# A nanobody against a predicted acetyltransferase from Rubritalea

Target, the predicted acetyltransferase: MNKSSITETSDSCPLLHQRLQSYEAEFSPLTGKQPGPDGKYMLDVDLTLTENHLYLLEDTPIGFCIKGETDGHHDILEFYIQPELRSNGRGEQLAHEIFSRHKGPWQVRQIEGAHKARNFWRRAIHNYTGGLYSEEQLHDPYWGPVTRQRFTSL

Starting nanobody, numbered sequentially along the chain: QVQLQESGGGLVQAGGSLRLSCAASRSLSSTWPLNWYRQPPGMQRELVATIKRGGITDYADSVKGRFTISRDRARNTVYLQMNSLKPEDTGVYYCNAAYLGRFLYNIQDYWGQGTQVTVSS

Here is the predicted structure of the unmutated complex.
């Protein structure tokens, strides 16, 4: 059985940056980003201002979570598992580790059409809290209809 | 965590102009959609202007033709140029960074502290 770990990292961790570059490349058709002369993409997030976590499988970076805060609640800024390894509960394992490392009030939000995301977060939060969470339908002036889950990580 | 700081608010006569600035952390300003909201006295925040990836802008009907949002990526700053100001433009103006996670499409946003704009008749 392959060993996995989730590790909080510094903003300069080479393995985190390696994984982020693959992430930027994967989504570059959507974002329109182009690599610079050195072949590297600009990152969207200032990693000095976030809590950064790297998901390792046998010391290989296969995913990450960049955690931020919104409205006094912990919130997910970036969340990623590489495509070939998006099975066997790895996403939920990453989510639960981040929830457990960051106690207190949490929220996660999804836009109206993000059905897979909403199903994933509902399951992850339900399993983590034993069903002790709330869910609201909101109207956001920029995003339109939004589903928000809130819970407290104990 | 992203930090946003607004400046440039103040008292201005109707018909006048102001330019609001929002300074963002260095990594944020290049690709995130950035928004200006305002909160009139006793009312809810309302979206005023948006600048999206690729420089596409959008405006509330009440400010179209009078307000212009722009971005200076080198300075990590977003501006709101407000012309032909009216008393109904009075309120606290907030900068907001809005982001949609690419993998799971979860919403993330951050708010500045706000800057007061008062338009006297």
């Amino acid at each position: 059985m392959n060993k996995s770990s989730i590790t909080e990292t510094s903003d300069s961790c080479p393995l985190l940056h390696q994984r982020l570059q693959s992430y930027e490349a994967e989504f570059s058709p959507l974002t329109g980003k182009q690599p610079g002369p050195d072949g590297k993409y600009m990152l969207d997030v200032d990693l000095t201002l976030t809590e950064n976590h790297l998901y390792l499988l046998e010391d290989t970076p296969i995913g990450f979570c960049i955690k931020g805060e919104t409205d006094g609640h912990h919130d997910i800024l970036e969340f990623y598992i590489q495509p070939e390894l998006r099975s066997n509960g790895r996403g939920e394992q990453l989510a639960h580790e981040i929830f457990s490392r960051h106690k207190g009030p949490w929220q996660v939000r999804q836009i109206e059409g993000a059905h897979k995301a909403r199903n994933f977060w509902r399951r992850a939060i339900h399993n983590y809290t034993g069903g002790l969470y709330s869910e609201e339908q909101l109207h956001d002036p920029y995003w339109g209809p939004v589903t928000r889950q809130r819970f407290t990580s104990l | 965590q992203v930090q946003l700081q607004e400046s440039g608010g103040g008292l201005v006569q109707a018909g006048g102009s102001l330019r609001l600035s929002c300074a963002a952390s260095r990594s944020l300003s290049s690709t995130w959609p950035l928004n200006w909201y305002r909160q009139p006295p006793g009312m809810q925040r309302e979206l005023v202007a948006t600048i999206k990836r690729g420089g596409i802008t959008d405006y509330a009907d009440s400010v179209k033709g009078r307000f212009t949002i722009s971005r200076d990526r080198a300075r990590n700053t977003v501006y709101l140029q407000m012309n032909s100001l009216k008393p109904e433009d009075t309120g606290v103006y907030y900068c907001n960074a809005a982001y949609l996670g690419r993998f799971l499409y979860n919403i993330q946003d951050y708010w500045g502290q706000g800057t007061q704009v008062t338009v006297s008749s």

All structures and changes in binding described here were computed, and none was confirmed by measurement.

## The CDR loops at the target surface

The first mutant carried R102K in CDR3, and its predicted effect was strongly positive. The arginine had rested against target Y23, F27 and T31 and formed salt bridges with E24 and D44. Lysine kept these contacts and also paired with target E78, suggesting that its smaller charged group fitted the acidic cluster better. This mutant became the baseline.

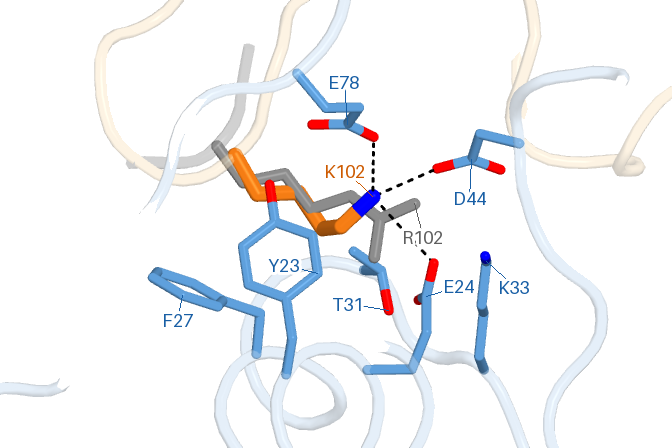
R102K among target Y23, E24, F27, D44 and E78, with the old side chain gray, the new one orange and target residues blue. Each close-up shows one of several predicted models, with close polar atoms joined by dashes; only those that persist from model to model count as bonds in the text.

With S27D in CDR1 and I107S in CDR3, computed binding went down sharply. Binder S27 had only grazed target M42, whereas I107 had packed against target R109, I111, W143 and V146. Lost hydrophobic packing was the likelier cause, but the mutant could not be placed reliably on the target.

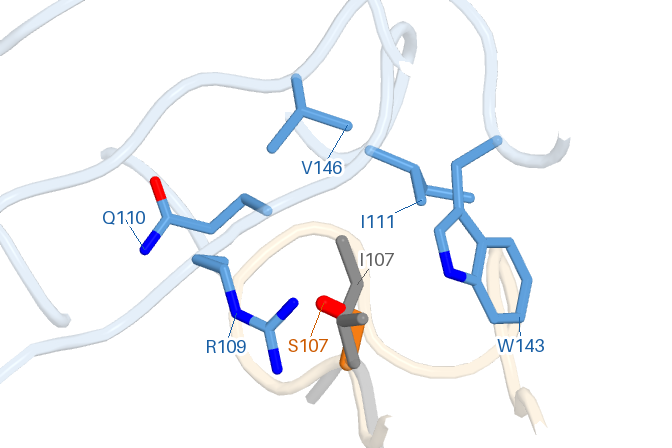
I107S, laid onto the baseline pose, near target R109, I111, W143 and V146.

R53L in CDR2 with Q108F in CDR3 came out far behind in the prediction. The original side chains had hydrogen-bonded to the target backbone, at L30 and L77 respectively. Neither replacement side chain could do so, although without a dependable model this explanation remained tentative.

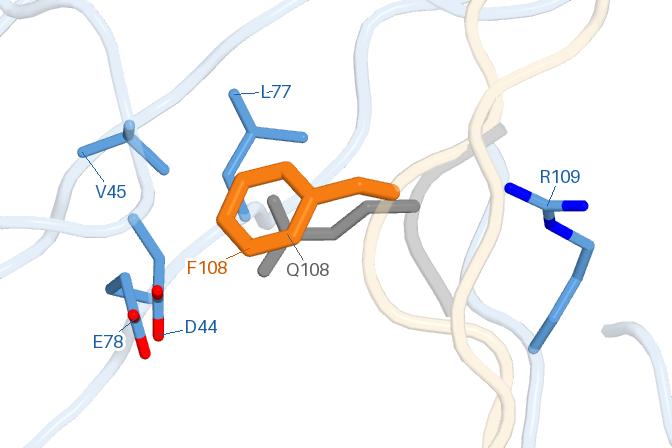
Q108F, laid onto the baseline pose, near target L77 and E78.

The pairing of R53T with Y99G in CDR3 was predicted to be deleterious. Threonine gave up the bond to target L30, while glycine lost the tyrosine's hydrogen bond and packing with target D44. New contacts elsewhere, including a salt bridge from binder R26 to target D46, apparently did not compensate.

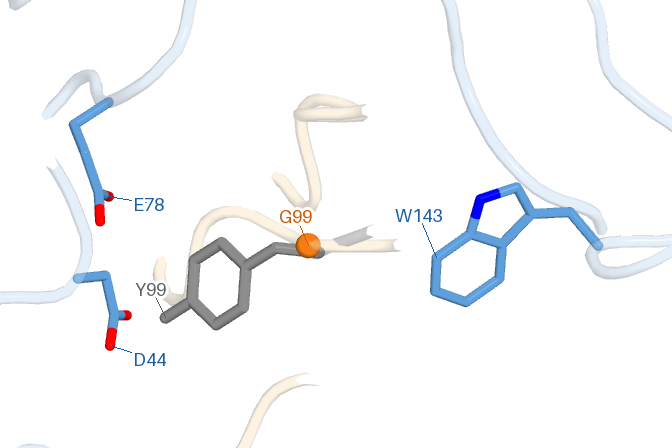
Y99G with target D44, E78 and W143.

G101K and Y110I, both in CDR3, were together computed to be highly unfavorable. Binder G101 had lightly touched target L77 and E78, and Y110 had brushed target V45 and L77. Lysine may have crowded the loop or restricted its shape, but no credible pose emerged to support this.

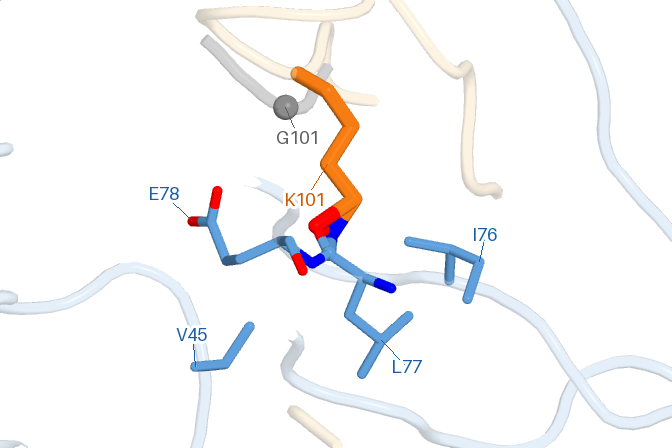
G101K near target V45, I76, L77 and E78.

## CDR3 along the aromatic pocket and acidic cluster

L104Y alone had a strongly negative predicted effect. Leucine had occupied a pocket lined by target F79, A117, F120 and W121, and tyrosine lost the contact with W121. The longer, polar-tipped ring probably fitted this nonpolar space less well than a branched aliphatic chain.

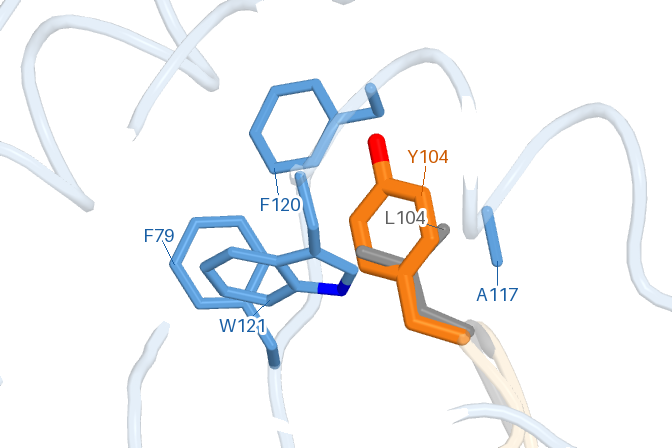
L104Y among target F79, A117, F120 and W121.

Computed binding also went down with K102P. Proline still lay against target Y23, F27 and T31, but the salt bridges to E24, D44 and E78 disappeared, as did a backbone hydrogen bond to Y23. Packing alone seemed unable to replace the lysine's polar interactions.

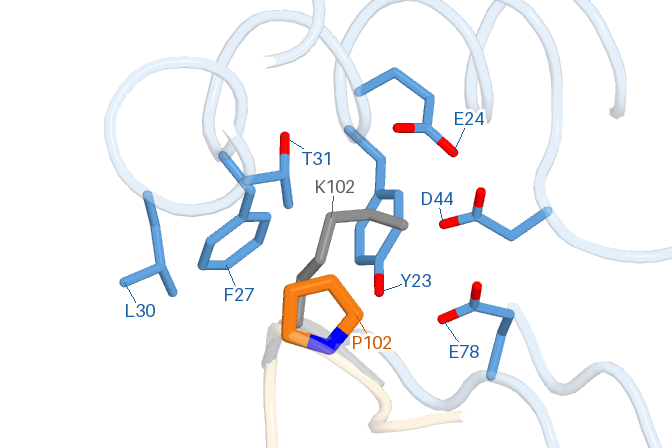
K102P with target Y23, E24, F27, D44 and E78.

Q108R came out behind in the prediction. Arginine preserved the glutamine's packing and hydrogen bond at target L77 and added a salt bridge to E78, so the contacts did not explain the result. One possibility was that removing water from the new charge cost more than the pairing returned.

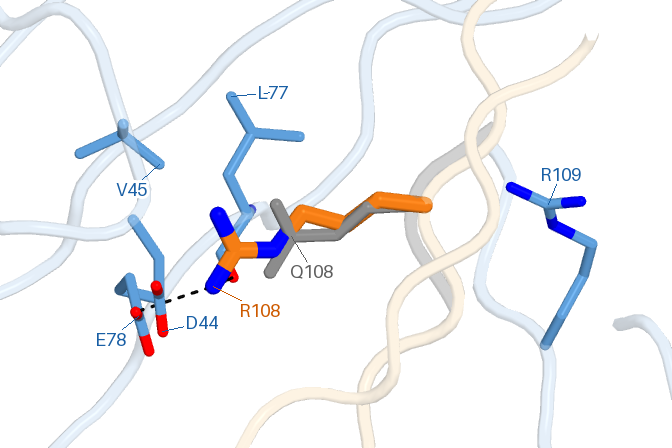
Q108R beside target L77 and E78.

## The flanks of the interface

The CDR1 mutations R26F and S29E were computed to be unfavorable. Phenylalanine exchanged a hydrogen bond to the backbone of target D44 for packing against D44 and V45, while binder position 29 had no stable contact before or after. Binder N35, Y37 and L47 lost contacts with the target's P141–Y142 loop, suggesting a shift in how the nanobody sat.

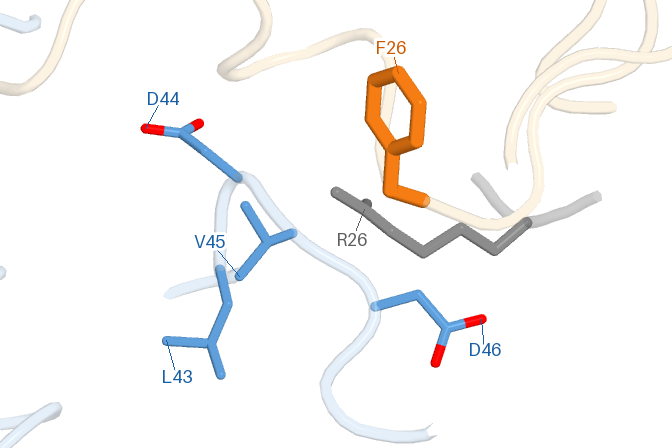
R26F beside target L43, D44, V45 and D46.

For T50W in CDR2 with D109E in CDR3, the predicted effect was negative. Tryptophan met target Y142 as threonine had, gaining no new partner. Glutamate kept the salt bridge to target R109, but lost a hydrogen bond to W143 and lay near the like charge of D71 as well as D140. Either mutation could have been responsible.

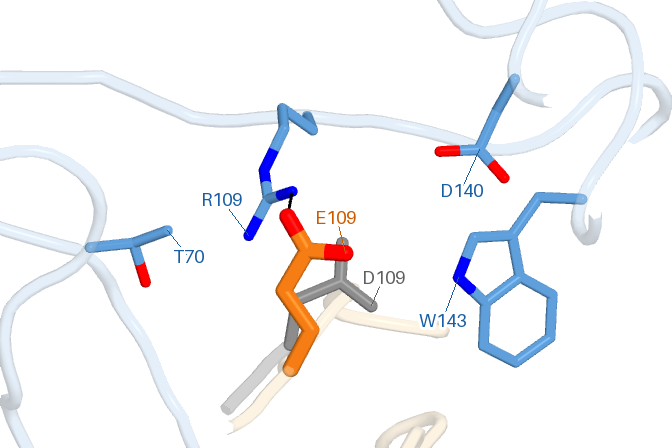
D109E with target T70, R109, D140 and W143.

D109E was next combined with Q108Y, and this mutant came out ahead in the prediction. Where glutamine had engaged only target L77, tyrosine spread across G68, E69, D75 and L77, and its hydrogen bond went to the backbone of E69. Binder E109 still paired with target R109 and also touched T70. The ring's broader contact was a plausible source of the gain, although Q108Y was never tested alone. Both mutations entered the baseline.

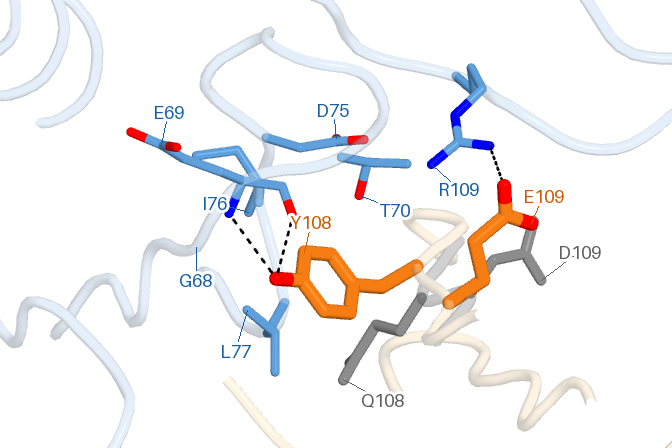
Q108Y and D109E with target G68, E69, T70, D75, L77 and R109.

## The middle of CDR3 and its surroundings

K102N with N106F was predicted to be severely deleterious. Asparagine removed the charge that had paired with target E24, D44 and E78, and phenylalanine added bulk where binder N106 had met target I76 and W121. Either could have disrupted the fit, and the modelled complex was too uncertain to distinguish them.

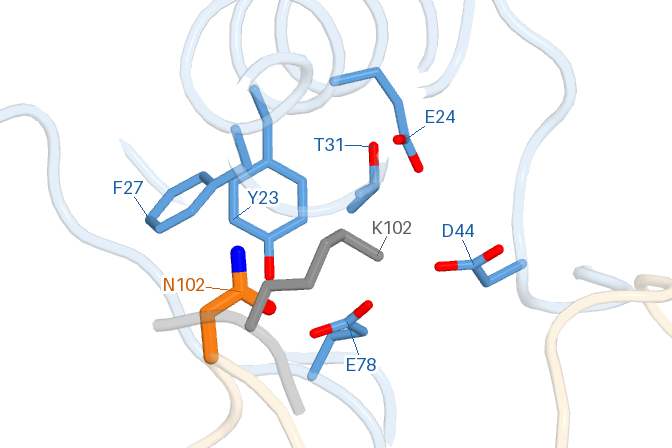
K102N, laid onto the baseline pose, near target E24, D44 and E78.

The CDR3 mutations A98Y and L104W sent computed binding steeply down. Position 98 still touched target Y142 and W143, and tryptophan kept the leucine's pocket partners while reaching target K116. Elsewhere, binder T31 lost its hydrogen bond to target D44, and binder L47 left target Y142. The larger rings may have displaced other parts of the interface.

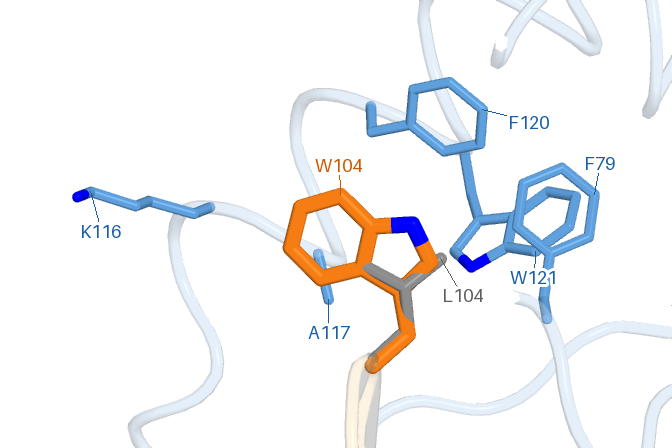
L104W among target F79, K116, A117, F120 and W121.

T31S in CDR1 with Y105R in CDR3 was computed to be favorable. Serine preserved the threonine's hydrogen bond and packing with target D44, while position 105 moved from target A114 to I111. The backbones of binder K102 and F103 gained hydrogen bonds to target E78 and Y23, respectively. The loop may have settled better, but those bonds had also appeared in the preceding mutant and could not explain the gain alone. Both mutations joined the baseline, their separate effects unknown.

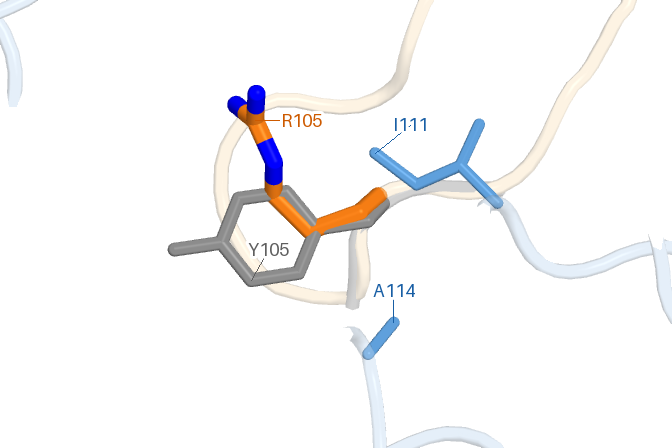
Y105R beside target I111 and A114.

## Around target Y142, W143 and D44

N35Y in CDR1 with T50V in CDR2 had a large negative predicted effect. Both original residues had touched target Y142. Tyrosine retained that contact, reached P141 and hydrogen-bonded to D140, but valine made no lasting contact. Binder A98 also lost target Y142, and binder S31 and W32 lost packing, so the local gains seemed to come at the expense of the wider fit.

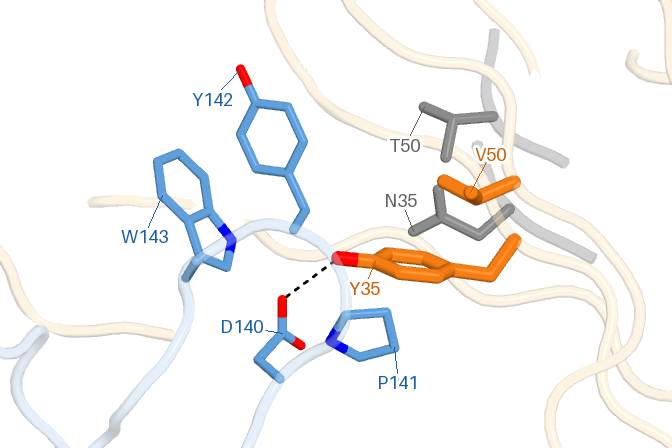
N35Y and T50V with target D140, P141, Y142 and W143.

I107N fell far behind in the prediction and yielded no trustworthy pose. Isoleucine had lain against target R109, I111, W143 and V146 while its backbone hydrogen-bonded to R109. Asparagine is similar in size but polar, so the result pointed to a need for hydrophobic packing here, consistent with the earlier mutant containing I107S.

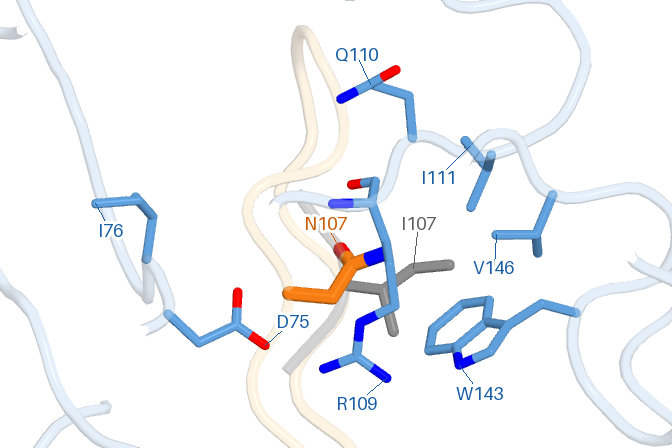
I107N, laid onto the baseline pose, near target R109, I111, W143 and V146.

A98M was predicted to be strongly deleterious. Methionine touched target Y142 and W143 just as alanine had, but binder S31, W32 and N35 lost their packing against target D44, L77 and Y142, respectively. As in the mutant containing A98Y, added bulk appeared to push neighboring contacts apart.

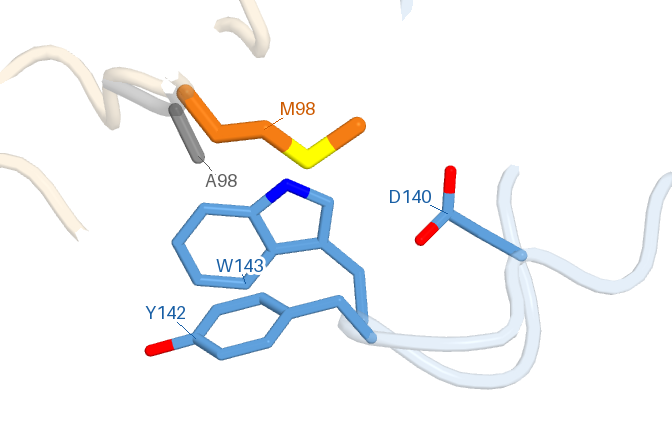
A98M beside target D140, Y142 and W143.

With Y99R, computed binding went down substantially. Tyrosine had packed against target D44, V45 and E78 and hydrogen-bonded to E78. Arginine formed salt bridges with D44 and E78 but lost the packing on V45 and E78. CDR1 contacts also rearranged, with binder R26 leaving target D46 and L49, and binder S29 losing its bond to target D44. Charge pairing apparently could not replace the ring's fit.

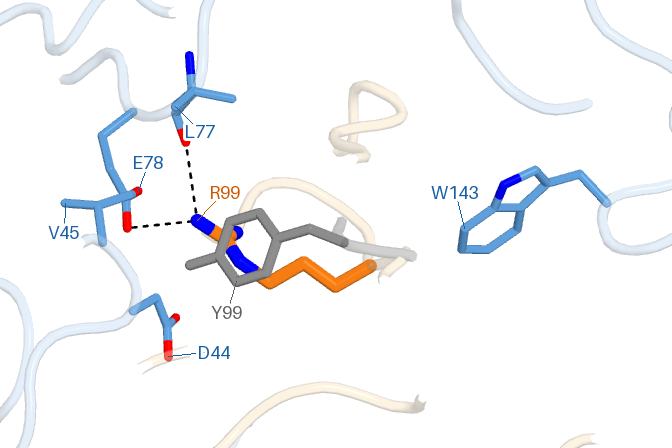
Y99R with target D44, V45, L77 and E78.

## The interface as a whole

The best design carried T31S, R102K, Y105R, Q108Y and D109E. It came out far ahead of the starting nanobody in the prediction, with a confidently modelled interface.

Final nanobody: QVQLQESGGGLVQAGGSLRLSCAASRSLSSSWPLNWYRQPPGMQRELVATIKRGGITDYADSVKGRFTISRDRARNTVYLQMNSLKPEDTGVYYCNAAYLGKFLRNIYEYWGQGTQVTVSS

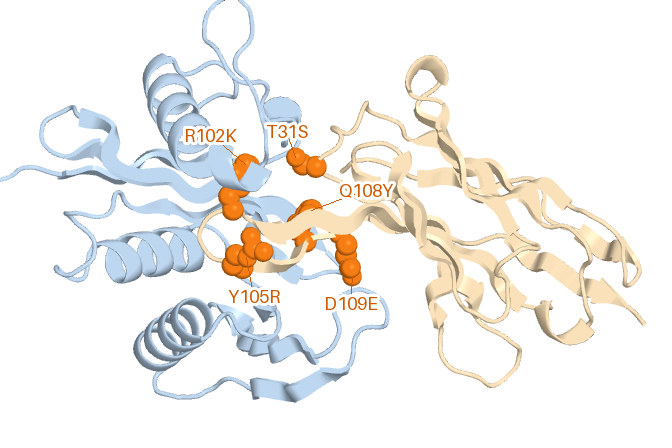
The final complex, with the target pale blue, the binder pale orange and side chains that differ from the start as orange spheres.

The predictions favored an interface carried mainly by CDR3. They preferred lysine at binder position 102 for the acidic cluster of target E24, D44 and E78, leucine at 104 for the aromatic pocket, and hydrophobic isoleucine at 107 against target I111, W143 and V146. They also favored a small residue at 98 and tyrosine at 99. Tyrosine at 108 with glutamate at 109, and serine at 31 with arginine at 105, were supported only as pairs.

The predictions disfavored polar replacements at binder position 107, extra bulk at 98 or 104, and loss of charge at 102. Arginine at 99 or 108 was unfavorable despite new salt bridges. Added local contacts tended to be a poor trade in these models when they came with a looser hold of CDR1 around target D44, or of the nanobody's adjoining surface on target P141 and Y142.